The target is an endonuclease from Bacteroidota.

Target sequence: MPVVFVYALKNDLNSEVYVGMTSELDRRLQEHNKGKNRYTKAFRPWKIFFSESHPDFISARVREKYLKTASGKNWLKKQPGFLS

Starting nanobody, numbered sequentially along the chain: QVQLQESGGGLVQAGGSLRLSCTTSGFTSSILSLSWFRQAPGEEREFVGAIIRIGGSTYYADSVKGRFTISRDNAKNTFYLQMNSLKTEDTAVYYCAAQVKRGVISISEKEYDYWGQGTQVTVSS

This is the structural model for those sequences.
């Protein structure tokens, strides 16, 4: 079964966190940094500092929704890779 | 399943350099982050540094920052630890460890799913 990733991006210009989901992390990161996403075209380049594999779209979507909340983003910003 | 094998350890004089390799096999595409830990005799295993597989973000312990660099070669399924300006206190068994469920920088060895067998690095004065 295809694995779905929930991922988080950071940049060097501000403290913004972008959360998304995809079955292809490398391609999706390239698309963000090529300016193909309205939210992330500003403040490029973006880097992945968090990812999490899920067995299906449903479980990934539940996790993505949580991480997009203020509480989820605050948790992400406390990870060593965010502002280390 | 994912398997890890370290190599490249040995004896080196203080001030010298050494490059360790961590060769991965099995479901290597599932590796989300890889770290290096080390353990000196009589001590607990300590974090050295880590890399996020996609995008290449790295993080290092203060004791090695500026001297050690982690990199990878996707074509060879191999991660490297380049160790420069080696000191006698760098003497240890070095381990690579991988996360496959979560790809995050973690200094806790309990967060890593797979471990290599270790390679000895000895730095002489």

All structures and effects on binding below are computed rather than measured, and reflect a prediction model's judgment of the interface.

The first mutant makes two changes in the binder's CDR2, I52F and S57E. I52 only grazes target I48 and F49, while S57 hydrogen bonds to the backbone of target I48. The pair is predicted to be severely damaging, and the model finds no convincing way to dock the mutant. A bulky ring or a new charge may fit poorly against this target strand, but the two effects cannot be separated here. The starting design remains the template, the best design so far on which each mutant is built.

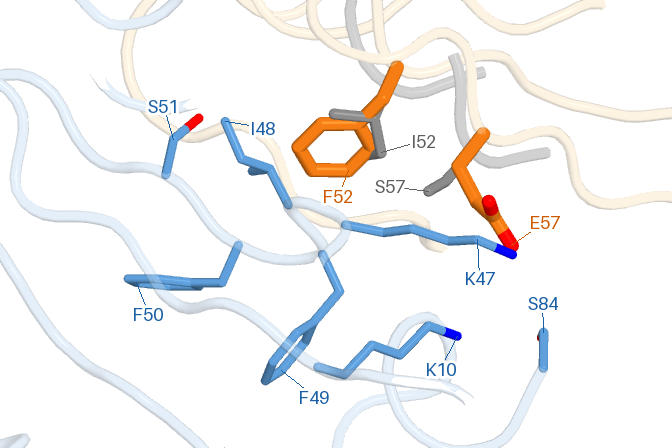
Binder changes I52F and S57E near target K47, I48 and F49, with old side chains in gray, new ones in orange and target residues in blue. In every panel, a dashed line is a polar contact in that particular model; the description keeps to bonds found in a majority of the models.

In CDR3, G103E replaces a glycine whose backbone hydrogen bonds to the backbone of target S51. The calculation strongly disfavors it, and no reliable binding geometry emerges. Glycine can lie very close to a neighboring strand, so there may be no room for glutamate.

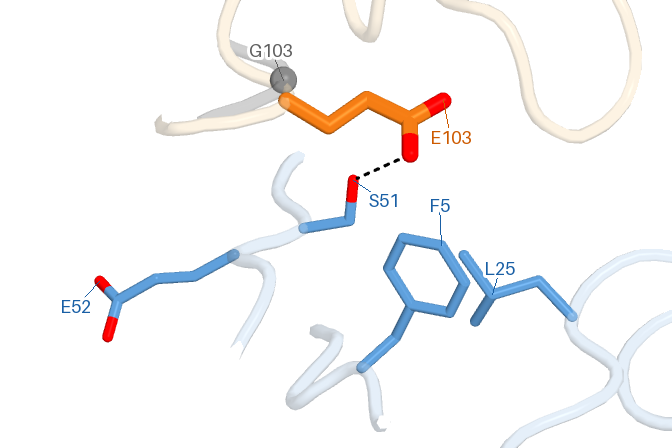
Binder change G103E with target F5, L25, S51 and E52.

I52L comes together with Y59L, both in CDR2. I52 is in faint contact with target I48 and F49, and Y59 rests on target S84. The combination is predicted to be tolerated, with no real gain, so the template stays. L52 now packs against target F49, but L59 only brushes target P80 and S84, and binder I105 loses its contact with P80. Closer packing in one place may offset looser packing in another.

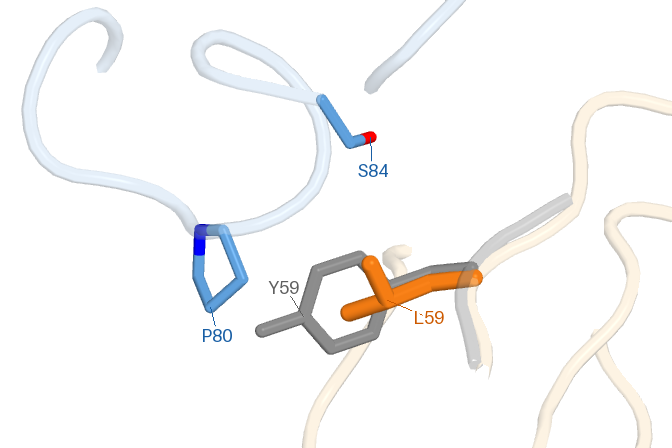
Binder change Y59L beside target P80 and S84.

The next mutant combines L32Q in CDR1 with K101G in CDR3. L32 lies against target F5, and K101 uses its backbone to hydrogen bond with target S53. This mutant is far inferior by the score and has no dependable docked structure. Glutamine is probably a poor partner for the phenyl ring, and glycine could loosen the backbone pairing. Either or both may be responsible.

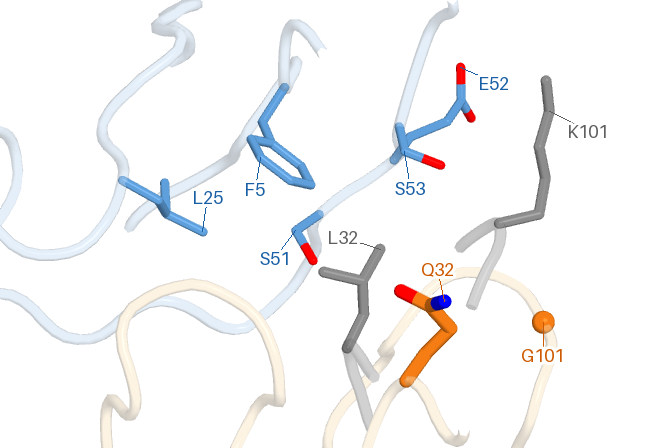
Binder changes L32Q and K101G near target F5, E52 and S53.

L34V shortens a CDR1 residue that has no consistent contact with the target. The change is computed to be favorable, and it joins the template. V34 makes no consistent contact either, so the interface does not explain the gain. One possibility is that valine adjusts the nanobody's own packing beneath its binding loops.

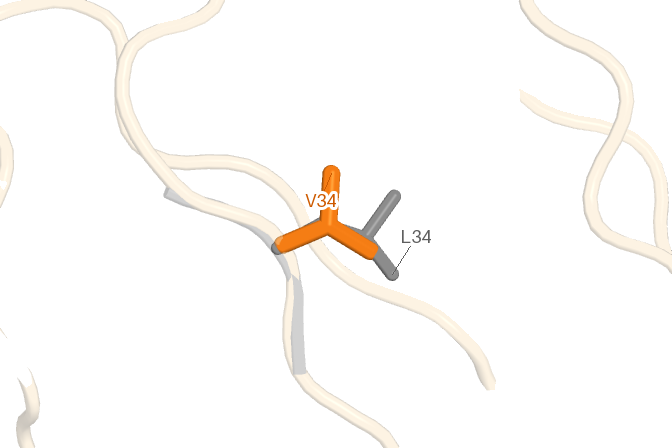
Binder change L34V, with no target residue near enough to show.

G103H puts a ring where the template's glycine makes backbone hydrogen bonds with target S51. It is expected to hurt badly, and the model cannot place the binder with confidence. Histidine is mostly uncharged, which suggests that bulk alone is enough to cause trouble.

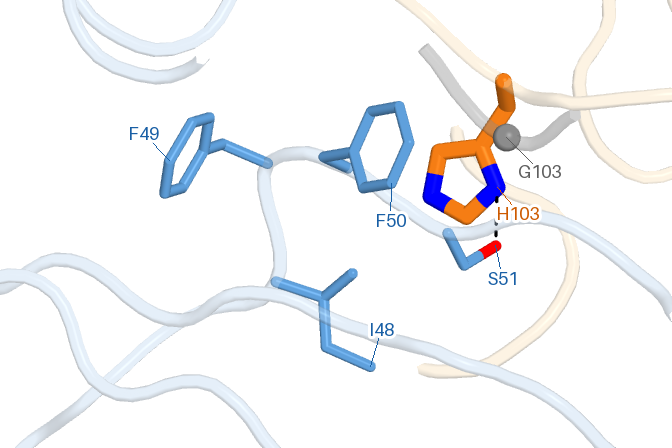
Binder change G103H alongside target I48, F49, F50 and S51.

With G103R, the same glycine, paired with target S51, becomes a long, flexible, positive residue. The mutant is heavily disfavored by the calculation, and its docking is uncertain. Flexibility farther along a side chain probably cannot relieve crowding next to the backbone.

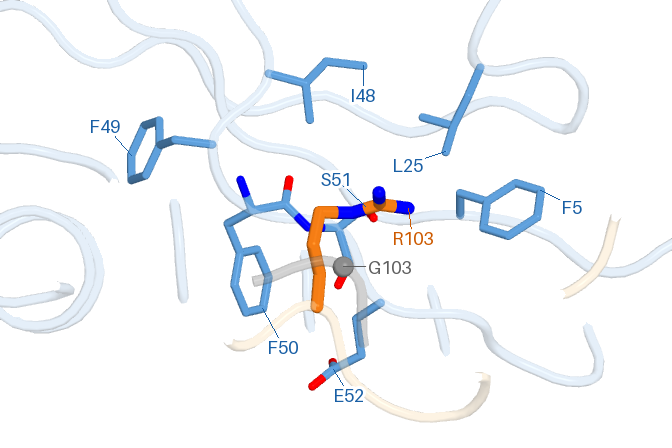
Binder change G103R, overlaid on the template's pose, near target F5, F50, S51 and E52.

S57D changes the CDR2 serine that hydrogen bonds to the backbone of target I48. The predicted damage is large, with no trustworthy complex to inspect. Aspartate cannot donate a hydrogen bond as serine can, and its charge is costly to shield from water. That cost may be the problem, even with target K47 nearby.

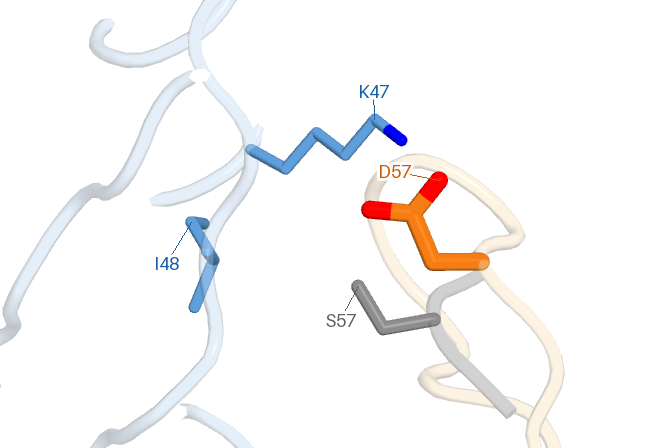
Binder change S57D next to target K47 and I48.

G55Y in CDR2 is paired with V104A in CDR3. G55 just reaches target L29, while V104 packs against target F50 and Q79. Together they are computed to be highly unfavorable, and the binder has no well-defined placement. Tyrosine might crowd the target or strain the loop, and alanine gives up hydrophobic surface, but neither can be singled out.

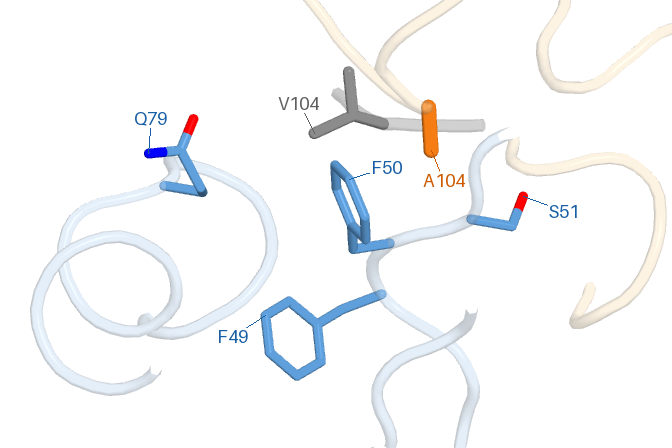
Binder change V104A, overlaid on the template's pose, with target F49, F50, S51 and Q79.

V104F swaps that valine, which sits on target F50 and Q79, for an aromatic residue. The mutant is superior by the score and becomes the template. F104 keeps the contact with F50 and reaches W75 on a target helix, although binder R102 loses its salt bridge to target E52. The larger ring probably fills this aromatic patch better than valine does.

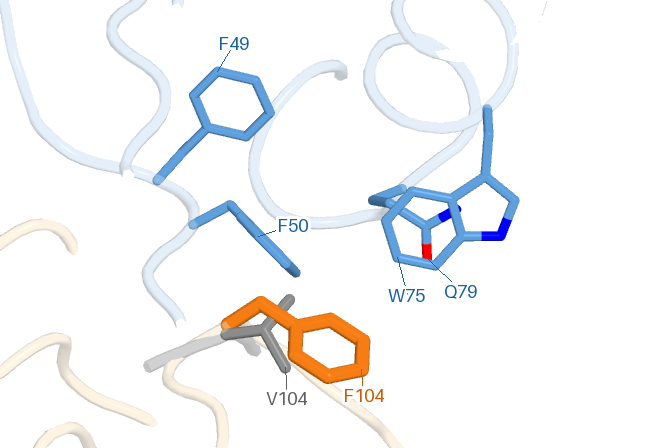
Binder change V104F among target F49, F50, W75 and Q79.

Y59R replaces a CDR2 tyrosine that now lies against both P80 and S84 of the target. The calculation disfavors this change. Yet R59 keeps both contacts and adds a hydrogen bond to the P80 backbone, and the salt bridge from binder R102 to target E52 returns. The contacts do not account for the decline, a reminder that extra polar interactions need not improve a design.

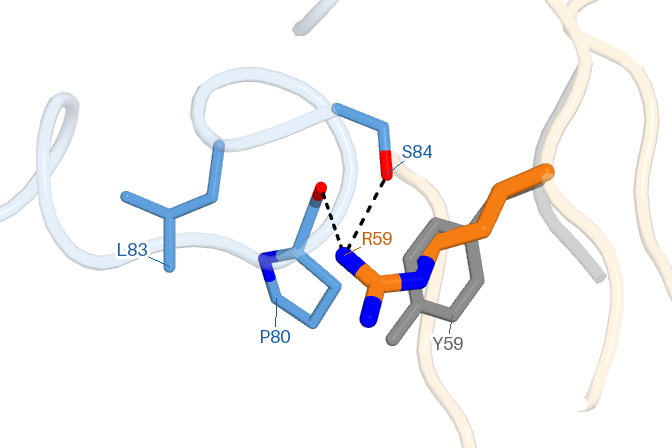
Binder change Y59R near target P80, L83 and S84.

S33A in CDR1 and Q99G in CDR3 both trim residues with no lasting target contact. The pair is predicted to be advantageous, and both changes are carried forward. Neither new residue engages the target, but the interface shifts. Binder I52 settles onto target I48 and F49, binder R102 regains its salt bridge with target E52, and binder S57 gives up its hydrogen bond to target I48. Smaller residues may let the loops seat differently, though the credit cannot be divided between them.

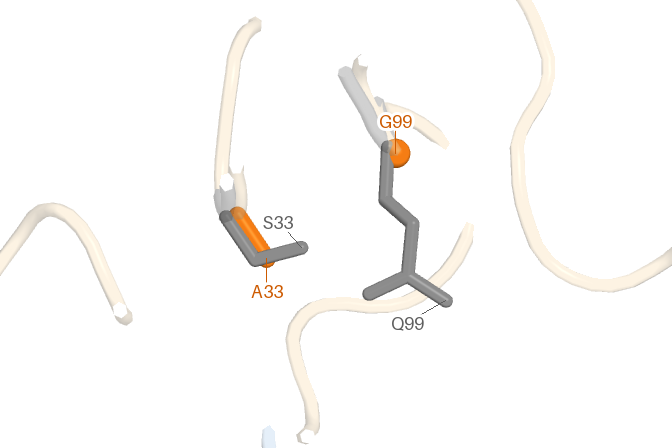
Binder changes S33A and Q99G, with no target residue near enough to show.

I52F now appears alone, replacing an isoleucine that is packed against target I48 and F49. It is expected to hurt greatly, and the model gives no credible binding mode. Phenylalanine is therefore unfavorable in this template without any change at position 57. Its rigid ring is probably too large for the space beside the target strand.

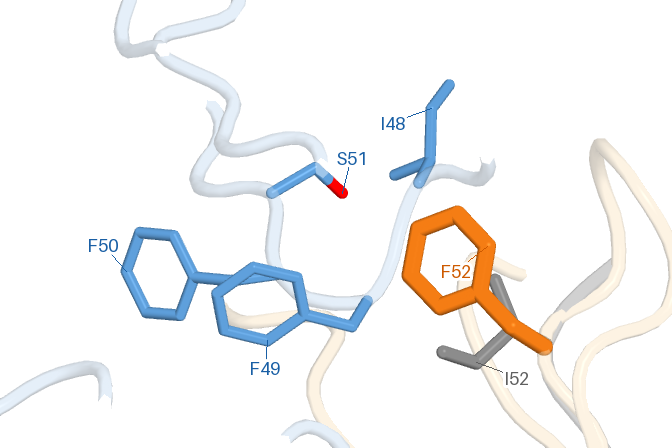
Binder change I52F with target I48, F49, F50 and S51.

L32K puts a charge in place of the CDR1 leucine that rests on target F5. By the score, the mutant is far inferior, and its position on the target is unresolved. As with the mutant containing L32Q, a likely explanation is that F5 needs a nonpolar partner.

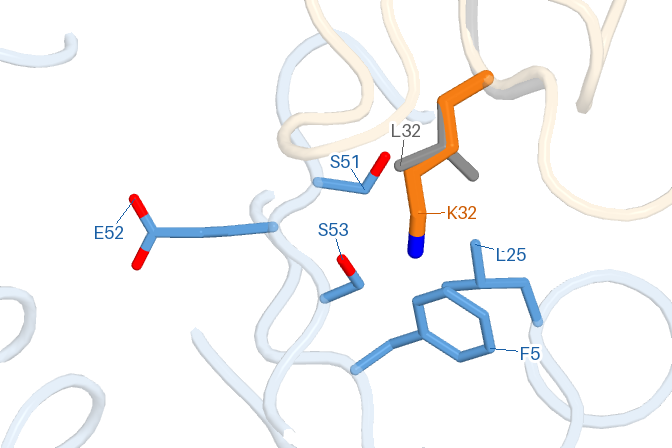
Binder change L32K, overlaid on the template's pose, near target F5, L25 and S53.

G103K introduces lysine at the CDR3 glycine whose backbone bonds to target S51. This is computed to be very unfavorable, again without a reliable complex. Negative, positive and largely neutral side chains have all fared alike here, which points to lack of space, or to a backbone shape that needs glycine.

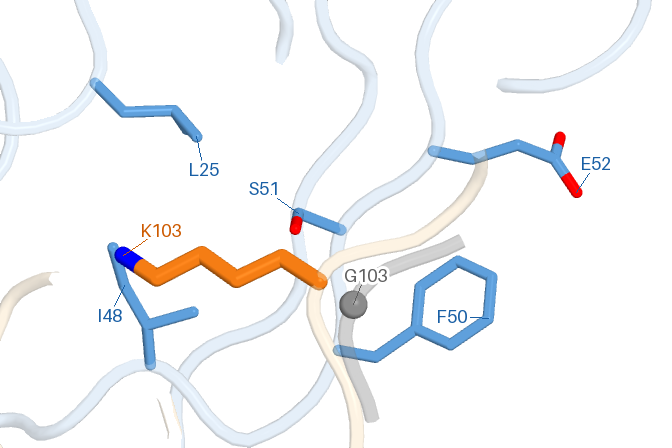
Binder change G103K, overlaid on the template's pose, beside target F50, S51 and E52.

R102N removes a CDR3 arginine that packs against target E52 and forms a salt bridge with it, while also lying near the positive target R63. The change is predicted to be damaging. N102 only skims target S51 and E52, and binder F104 loses its packing with target W75 and Q79, although binder S57 recovers its bond to target I48. Arginine's reach and charge pairing seem to outweigh any repulsion from R63, and may help hold its aromatic neighbor in place.

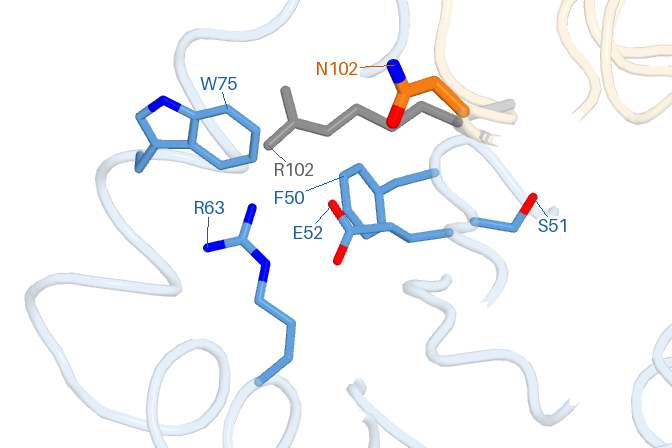
Binder change R102N with target S51, E52, R63 and W75.

I52V takes a single carbon from the CDR2 isoleucine lying on target I48 and F49. The calculation disfavors it by a wide margin. V52 still packs against both residues, binder S57 regains its bond to the target I48 backbone, and the backbone of binder T58 gains one to target S84. These contacts do not explain so large a drop, though valine may fill the space less snugly.

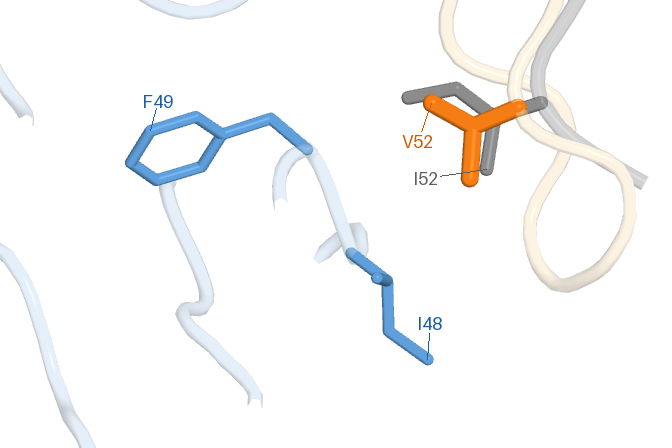
Binder change I52V beside target I48 and F49.

The best design overall carries S33A, L34V, Q99G and V104F. It is far superior to the start by the score, and its interface is predicted with confidence.

Final sequence: QVQLQESGGGLVQAGGSLRLSCTTSGFTSSILAVSWFRQAPGEEREFVGAIIRIGGSTYYADSVKGRFTISRDNAKNTFYLQMNSLKTEDTAVYYCAAGVKRGFISISEKEYDYWGQGTQVTVSS

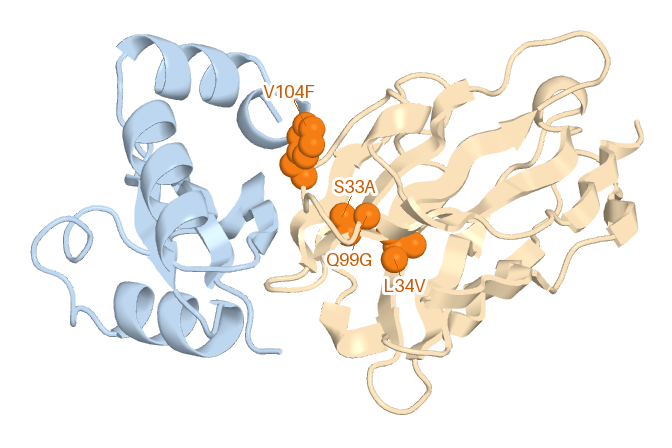
The whole final complex, with the target in pale blue, the binder in pale orange and side chains that differ from the start as orange spheres.

For this target, the predictions favor a binder that lays its CDR3 backbone along the strand containing target S51 and S53. Binder V100, K101 and G103 supply those hydrogen bonds, and glycine is strongly preferred at 103 over every replacement tried. Arginine at binder position 102 pairs with target E52 and is favored over asparagine. Phenylalanine at 104 is favored over valine and, in the final design, covers target F50, W75 and Q79.

Around that backbone pairing, the predictions favor well-fitted hydrophobic side chains. Binder L32 meets target F5, and binder I52 meets target I48 and F49. Size appears critical at 52, where leucine is tolerated alongside Y59L but valine and phenylalanine are both heavily penalized. Binder Y59 lies on target P80 and S84 and is preferred to arginine. Binder I54, on target L25, D26 and I48, and binder I105, on target G81, complete the modelled interface, though neither is varied here.

Away from direct contact, the calculation prefers valine at binder position 34 and the combination of alanine at 33 with glycine at 99. It argues against bulk at 103, a charged or probably even polar residue at 32, and an acidic residue at 57. It also gives little reason to chase hydrogen bonds for their own sake, since several mutants gain them and are still predicted to bind less well.